The surface covered by the nanobody was a patch of helices on an HTH cro/C1-type domain-containing protein, together with the neighboring loops. It combined hydrophobic side chains with several acidic ones, and the target's N-terminal segment ran alongside it.

Target sequence: MMKSHPHPGELLREDVLLPLGIEVTDAAQRLGMSRTALSRVINGHAGISPDLAIRLERAGVSTARFWMALQTNYELSRAEQRGQPAVQRLQAA

Starting nanobody sequence: EVQLVESGGGLVQAGGSLRLSCAASGFTVSLHLTYWYRQAPGKQRVVVASIRRSGSTDYSNSVKGRFTISRDNAKNTVYLQMNSLKPEDTAVYYCARWELSGGEFTLHWGQGTQVTVSS

Structure prediction before any mutation:
């Protein structure tokens, strides 16, 4: 079931970093990653990795499962938009 | 309390236009990422448009070029202008936002407004 299309980096930028007034360089340092890597995530050019999801949880921002669910939903929604070929069932029942 | 109330839906002929409104209370719309979702009969709820704190916008491919999300900060209201409507745009439309409180995200949305596009 697809519940959301938005890239989860958008939520990280718009509902975590900006409201807290945390600059990308500072956030990247606290999350143990390069500024460039974090920038790609919050601008929608890279996904939230399991490592980042865990670090966000440890940083007090929701759970790793929440972030991974958002990433999964985003990836599934994009794959649905690309379309799929006809697929035959693997099991009878 | 975060509340979102959608309005402006109705019956319109294909090719027509409608403007939806999302009156917000309990938060300032200019300070938050806000979405428009829609749910067609028998289908899952999907996002069609978003507006960021900066005012920049994004759209799903199915509505790009036809729909425009905007906001009026003085009225604390988000809008969805829908042009060149098609029967496949028939759905209940919701506005929504995420709230981070106590280390948890909650998705807030309204009751929705029905849009029906006749051929």
């Amino acid at each position: 079931m697809m519940k959301s299309h938005p890239h989860p980096g958008e939520l990280l930028r718009e509902d975590v970093l900006l409201p807290l007034g945390i600059e990308v360089t500072d956030a990247a340092q606290r999350l143990g990653m390069s500024r460039t890597a974090l920038s790609r995530v919050i601008n929608g050019h890279a996904g939230i990795s399991p490592d980042l999801a865990i670090r966000l949880e440890r940083a007090g921002v929701s759970t790793a499962r929440f972030w991974m669910a958002l990433q999964t939903n985003y990836e599934l929604s994009r794959a649905e938009q690309r379309g799929q070929p006809a697929v035959q069932r693997l099991q009878a029942a | 309390e975060v509340q979102l109330v959608e309005s402006g839906g109705g019956l319109v002929q294909a090719g027509g236009s409608l403007r939806l409104s999302c009156a917000a209370s309990g938060f300032t719309v200019s300070l938050h990422l806000t979405y428009w979702y829609r749910q067609a009969p028998g289908k899952q709820r999907v996002v069609v448009a978003s507006i960021r704190r900066s005012g920049s916008t994004d759209y799903s491919n199915s509505v790009k070029g036809r729909f425009t999300i905007s906001r009026d900060n003085a009225k604390n209201t988000v809008y969805l202008q829908m042009n060149s409507l098609k029967p496949e745009d028939t759905a209940v439309y919701y506005c929504a936002r995420w709230e981070l409180s106590g280390g948890e995200f909650t998705l807030h949305w309204g009751q929705g407004t029905q849009v029906t596009v006749s051929s």

Residues were numbered sequentially along each chain, not by an antibody scheme. In the binder's third complementarity-determining region (CDR3), Trp98 and Phe105 lay against a hydrophobic patch around target Leu11 and Phe66, while Gly103 made a backbone hydrogen bond with target Ser62. Binder Leu33, Arg52 and Arg53 met the helix bearing target Glu10 and Glu14, and binder Tyr35 and Val47 rested on target Pro6.

All structures and binding effects were model predictions, so experiments might show something different. Each round was compared with the reference, meaning the best design up to that point.

## Round 1: W98Y

The CDR3 substitution W98Y was predicted to boost binding, and the variant became the reference. Tyrosine lay against target Leu11 and Phe66, just as tryptophan had. The smaller aromatic ring may have fitted this patch more comfortably, but the unchanged contacts did not explain the gain.

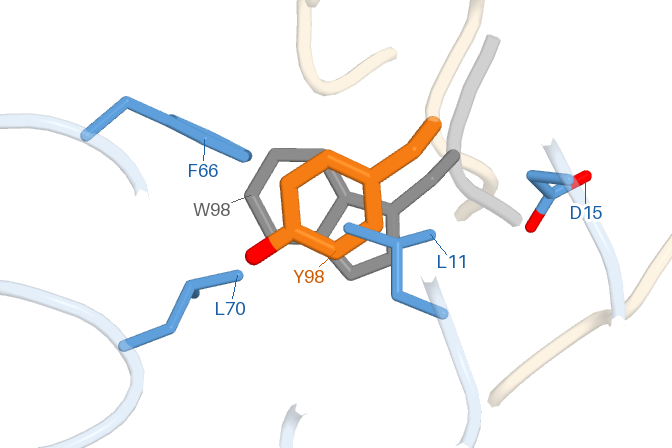
W98Y is shown with the old side chain in gray, the new one in orange, and target Leu11, Asp15, Phe66 and Leu70 in blue. Only one of the repeated predictions is pictured each time, with dashes for its possible hydrogen bonds; only those that persist from model to model count as bonds in the text.

## Round 2: L100F and F105I

Together, L100F and F105I in CDR3 were expected to enhance affinity, and both were carried forward. Binder Leu100 had only grazed the target, whereas phenylalanine reached target Val16, Leu20 and Val61. Isoleucine at 105 kept target Leu11, Phe66 and Trp67, gave up Asp15 and Val16, and touched Ser62. Moving the large ring along the loop probably covered the hydrophobic surface better, although neither substitution was tested alone.

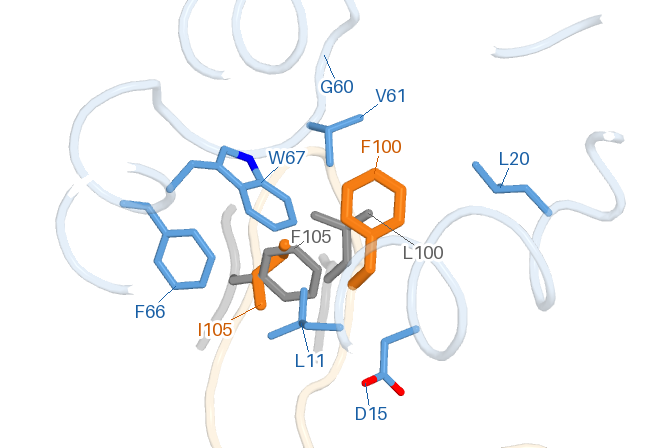
L100F and F105I are shown with target Leu11, Leu20, Val61, Phe66 and Trp67.

## Round 3: T34I

Predicted binding was about the same with T34I in CDR1, so the reference stood. Neither threonine nor isoleucine made a lasting contact with the target. Binder Tyr98 picked up a contact with target Asp15, without evident benefit.

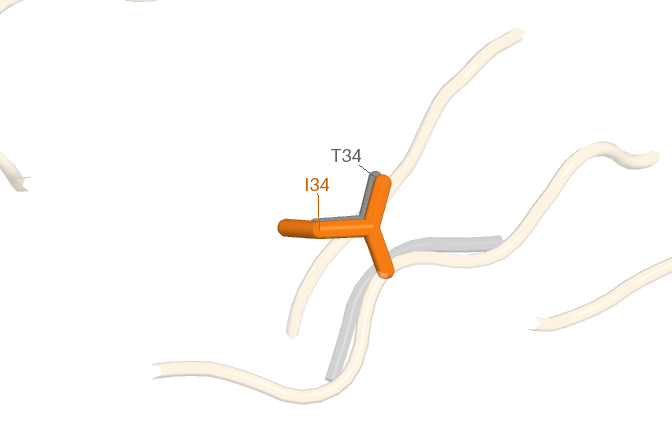
T34I is shown with no target residue near enough to be drawn.

## Round 4: H32A, R52K and L107Q

The combination of H32A, R52K and L107Q was predicted to boost binding and gave a new reference. In CDR2, lysine at 52 stayed against target Glu14, but it lost arginine's salt bridge to target Glu10 and sat near the likewise positive target Arg13. Alanine at 32 in CDR1 gave up a faint touch on target Asp15, and CDR3 position 107 had no stable contact before or after.

Elsewhere, binder Tyr35 gained a hydrogen bond to target Glu10, and binder Arg53 reached target Pro19. These gains may have outweighed the lost salt bridge, but no single substitution could be credited.

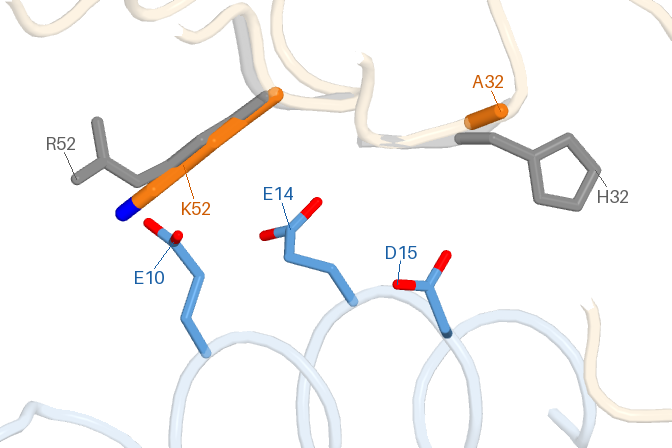
R52K and H32A are shown with target Glu10, Glu14 and Asp15.

## Round 5: G103Q

G103Q in CDR3 was expected to reduce affinity sharply and was discarded. The backbone hydrogen bond from glycine to target Ser62 gave way to a bond from glutamine to the backbone of target Glu57. Binder Phe100 traded target Leu20 for Asp15, Ser62 and Phe66, while binder Ile105 lost target Leu11 and Trp67. Glycine, having no side chain, probably allowed a close approach or a loop shape that seated both hydrophobic neighbors.

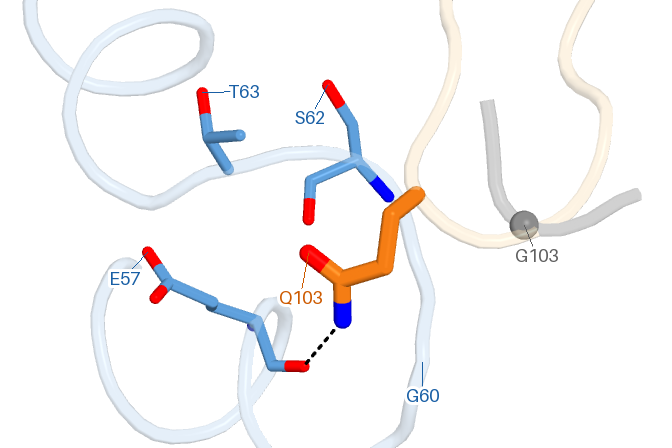
G103Q is shown with target Glu57, Gly60, Ser62 and Thr63.

## Round 6: S50P and R53Y

Pairing S50P with R53Y in CDR2 was predicted to diminish binding greatly, and neither was kept. Binder Ser50 had brushed target Met2, while Arg53 had made a backbone hydrogen bond to target Glu14 and lain across Leu18 and Pro19. The variant could not be placed reliably on the target. Proline may have distorted the backbone, or tyrosine may have fitted poorly where the flexible arginine had been.

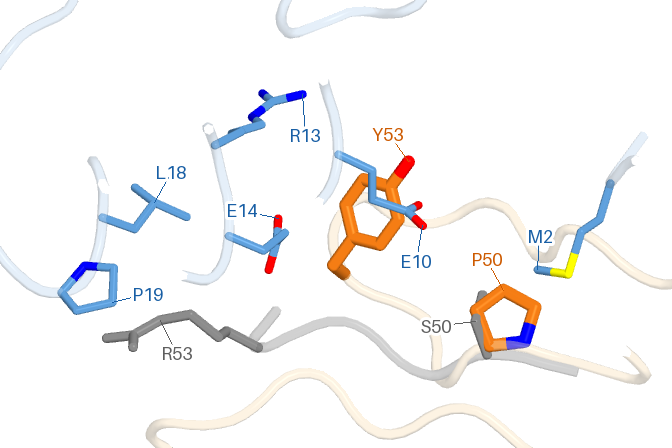
S50P and R53Y are laid onto the reference pose near target Met2, Glu14, Leu18 and Pro19.

## Round 7: I105P

On its own, I105P was expected to reduce affinity severely, leaving the reference in place. Isoleucine had contacted target Leu11, Ser62, Phe66 and Trp67, and no trustworthy complex emerged with proline. Its short ring restricts the backbone and offers less reach, so it plausibly cost both loop shape and hydrophobic packing.

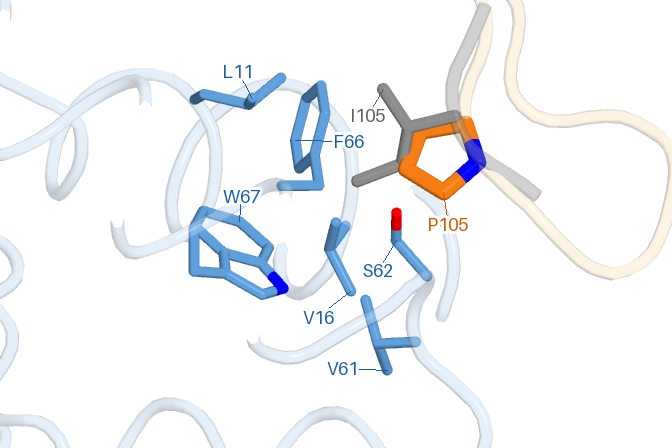
I105P is laid onto the reference pose near target Leu11, Ser62, Phe66 and Trp67.

## Round 8: L33D and F100D

Predicted binding was greatly diminished by L33D and F100D, and the pair was dropped. The variant's position was uncertain, but the old contacts suggested two causes. Binder Leu33 had rested on target Glu10 and Glu14, which would tend to repel an aspartate. Binder Phe100 had covered target Val16, Leu20 and Val61, nonpolar residues that could not compensate a buried charge for its lost water.

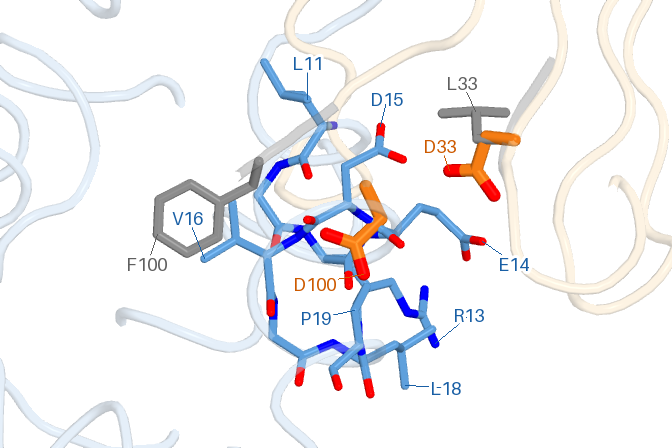
L33D and F100D are laid onto the reference pose beside target residues Leu11 through Pro19.

## Round 9: R53K, Y98H and G103I

R53K, Y98H and G103I together were expected to reduce affinity by a wide margin and were not retained. No dependable binding geometry was found. The substitutions put at risk the hold of binder Arg53 on target Glu14, Leu18 and Pro19, the packing of binder Tyr98 on target Leu11, Asp15 and Phe66, and the bond to target Ser62. Round 5 made the lost glycine a suspect, without clearing the other two.

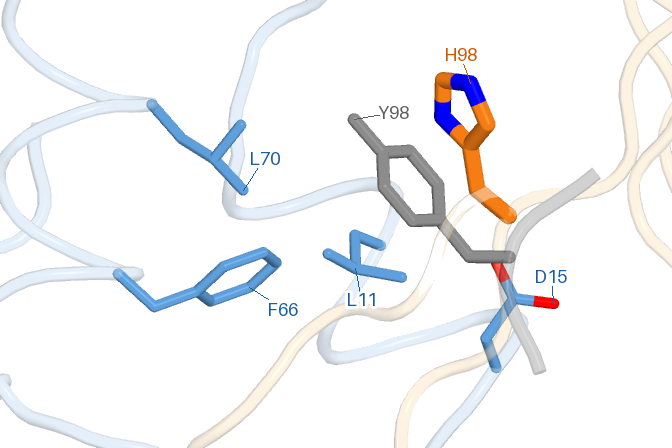
Y98H is laid onto the reference pose near target Leu11, Asp15, Phe66 and Leu70.

## Round 10: R97E and G103T

The CDR3 pair R97E and G103T was predicted to diminish binding steeply and was set aside. Again the complex was too uncertain to read. Binder Arg97 had lightly touched target Asp15, so glutamate may have introduced repulsion. Threonine added a branched side chain where glycine had bonded to the backbone of target Ser62, which could also have accounted for the loss.

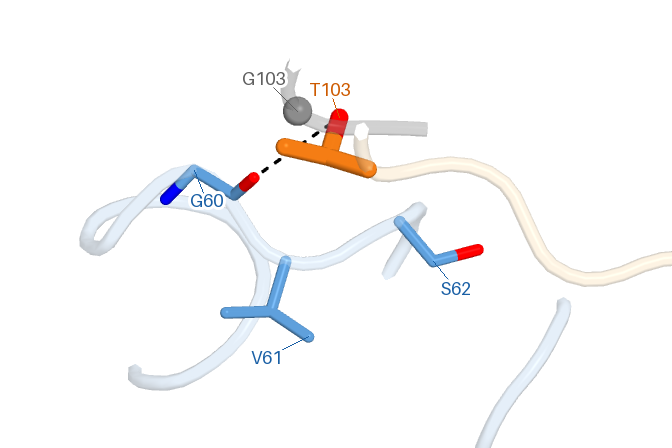
G103T is shown with target Gly60, Val61 and Ser62.

## Round 11: A32R, Y98W and I105F

Combining A32R with the reversions Y98W and I105F was expected to reduce affinity, so the reference remained. Binder Arg32 only skimmed target Asp15, and Trp98 lacked tyrosine's contact with that residue. Binder Phe105 added target Val16, but binder Phe100 lost target Leu20 and binder Arg53 lost target Pro19. The bulkier rings may have unsettled the surrounding fit, though their effect was not separated from that of A32R.

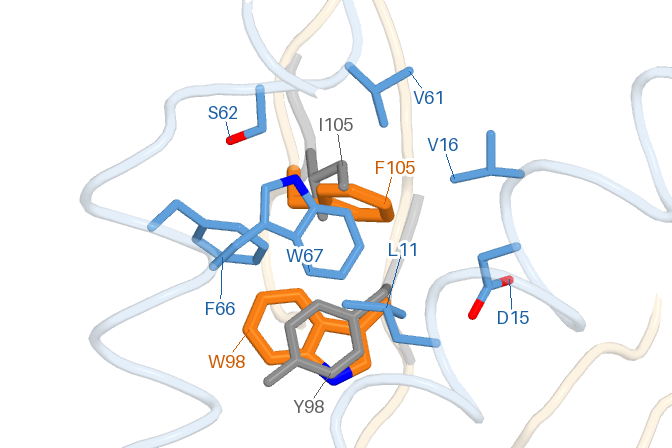
Y98W and I105F are shown with target Leu11, Asp15, Val16, Phe66 and Trp67.

## Round 12: Y59F and Y98F

Y59F and Y98F, each removing a hydroxyl group, were jointly predicted to diminish binding and were rejected. Phenylalanine at 98 kept target Leu11 and Phe66 but lost Asp15. In CDR2, position 59 lost its backbone hydrogen bond with target Met2, and binder Val47 slipped off target Pro6. A polar tip at 98 may have suited the acidic edge of the patch, but this pair could not establish that.

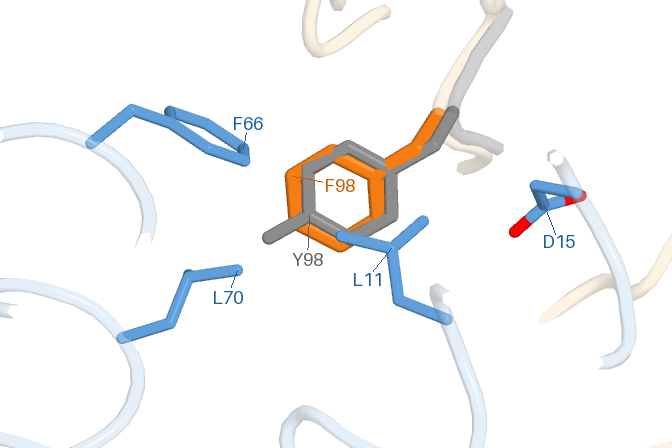
Y98F is shown with target Leu11, Asp15, Phe66 and Leu70.

## Round 13: S50V

A large reduction in affinity was expected from S50V, which was not adopted. Valine packed more fully against target Met2 than serine had, and binder Lys52 gained a salt bridge to target Glu10. However, binder Tyr35 lost its hydrogen bond to that glutamate, Lys52 left target Glu14, and binder Tyr98 left target Phe66. The branched side chain apparently improved a local contact at the expense of the wider fit.

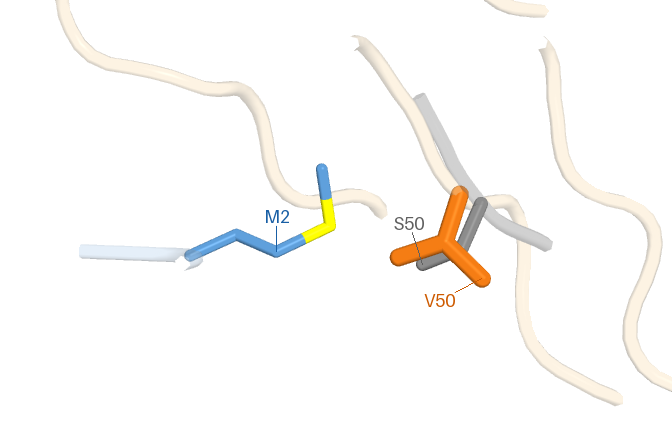
S50V is shown with target Met2.

## Round 14: F100L and I105F

Reversing round 2 with F100L and I105F was predicted to diminish binding, and the reference was kept. Phenylalanine at 105 regained target Asp15 and Val16, but leucine at 100 made only glancing contacts and no longer reached target Leu20. This supported the inference that the ring was more useful at 100 than at 105.

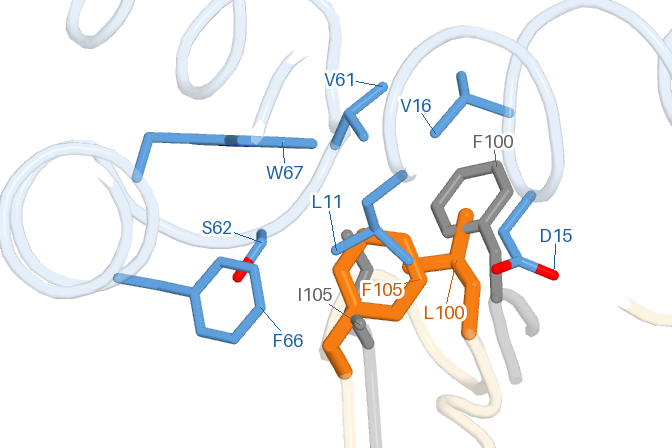
F100L and I105F are shown with target Leu11, Asp15, Val16, Val61, Phe66 and Trp67.

## Round 15: Y59H

Y59H left the expected affinity essentially unchanged and was not carried forward. Histidine lost the backbone hydrogen bond with target Met2, and binder Arg53 lost its contact with target Pro19. Neither interaction therefore seemed essential, which pointed tentatively to Y98F as the costlier substitution in round 12.

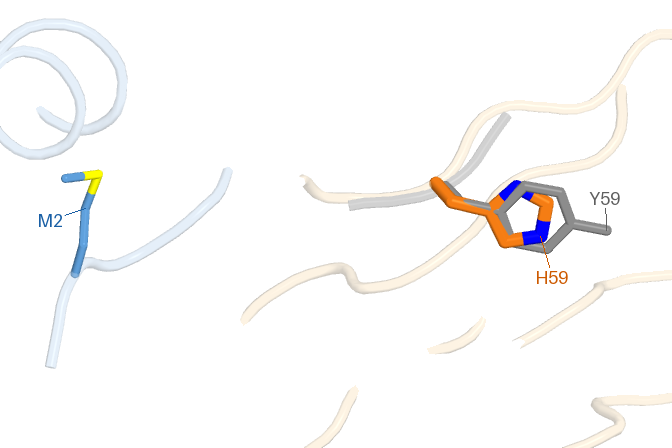
Y59H is shown with target Met2.

## Round 16: D58I and I105V

D58I and I105V were predicted to diminish binding drastically, and both were discarded. Valine at 105 retained only target Phe66, losing Leu11, Ser62 and Trp67. In CDR2, position 58 left target Met2 and just reached Glu10. The binder shifted, breaking the bond from its Tyr35 to target Glu10 and parting its Val47 and Tyr59 from target Met2. Either substitution could have started the movement.

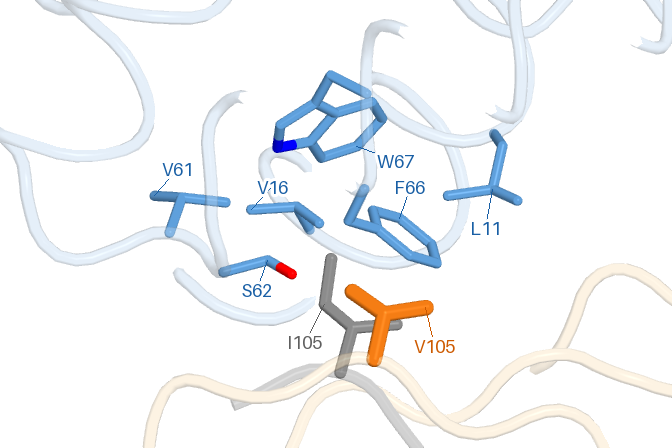
I105V is shown with target Leu11, Ser62, Phe66 and Trp67.

## Round 17: Y98R

With Y98R, expected affinity was greatly reduced, so tyrosine stayed. Arginine still lay along target Leu11 and Asp15, but it lost Phe66 and formed no salt bridge with the aspartate. A flexible, charged chain was probably a poor replacement for an aromatic ring on this largely hydrophobic patch.

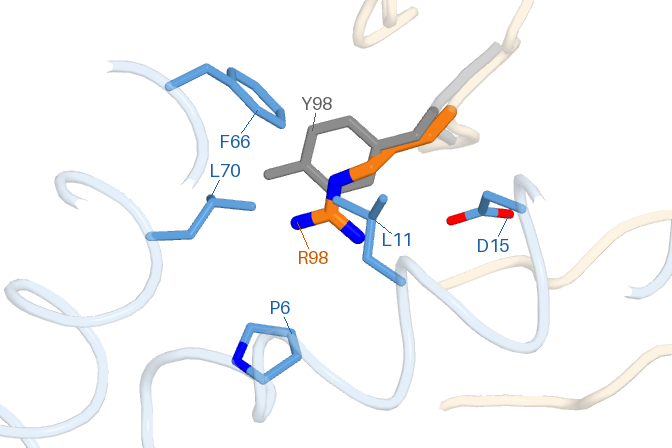
Y98R is shown with target Pro6, Leu11, Asp15, Phe66 and Leu70.

## Round 18: Y59W

Y59W was predicted neither to boost nor to diminish binding appreciably, and the reference stood. Tryptophan preserved the backbone hydrogen bond with target Met2, although binder Asp58 lost its contact with that residue. Such tolerance was consistent with a position that met the target through its main chain.

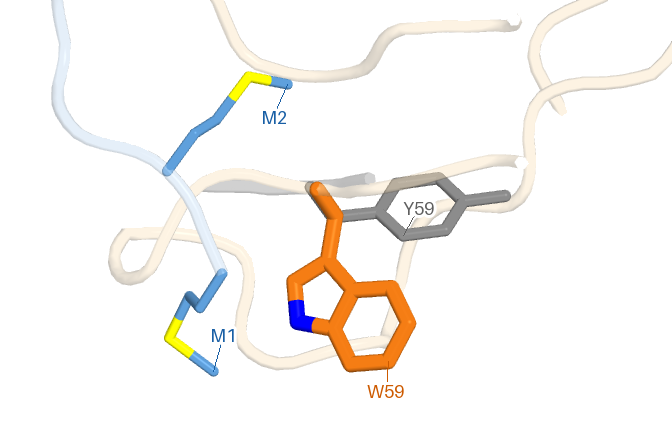
Y59W is shown with target Met1 and Met2.

## The resulting design

The best design was the reference from round 4, carrying H32A, R52K, W98Y, L100F, F105I and L107Q. Together these were predicted to boost binding greatly over the start, and the interface was modelled with confidence.

Final nanobody sequence: EVQLVESGGGLVQAGGSLRLSCAASGFTVSLALTYWYRQAPGKQRVVVASIKRSGSTDYSNSVKGRFTISRDNAKNTVYLQMNSLKPEDTAVYYCARYEFSGGEITQHWGQGTQVTVSS

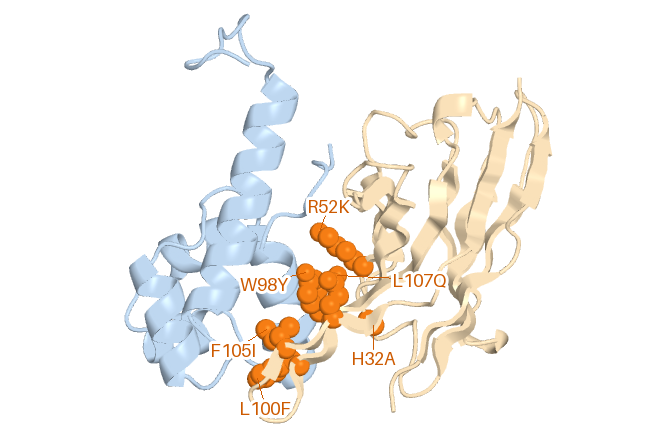
The whole final complex is shown with the target in pale blue, the binder in pale orange, and side chains that differ from the start as orange spheres.

Above all, the predictions favored a CDR3 fitted to the target's hydrophobic patch. This meant tyrosine at 98 against target Leu11, Asp15 and Phe66, phenylalanine at 100 over target Val16, Leu20 and Val61, and isoleucine at 105 against target Leu11, Phe66 and Trp67. Glycine at 103 supplied the backbone bond to target Ser62.

Along the acidic helix, the favored design set binder Leu33 against target Glu10 and Glu14, bonded binder Tyr35 to the former, and placed binder Lys52 and Arg53 at the latter. A small serine was preferred at binder position 50. Framework Val47 of the binder held the target's N-terminal segment, while position 59 accepted other aromatic rings.

Single substitutions argued against arginine at 98, glutamine at 103, proline at 105 and valine at 50. Combined substitutions argued, less directly, against other side chains at 103, shortening 105, burying a charge at 100, and bringing acidic residues near the target's own. An added contact was no guarantee of better predicted binding, particularly when it came with a loss of CDR3 packing.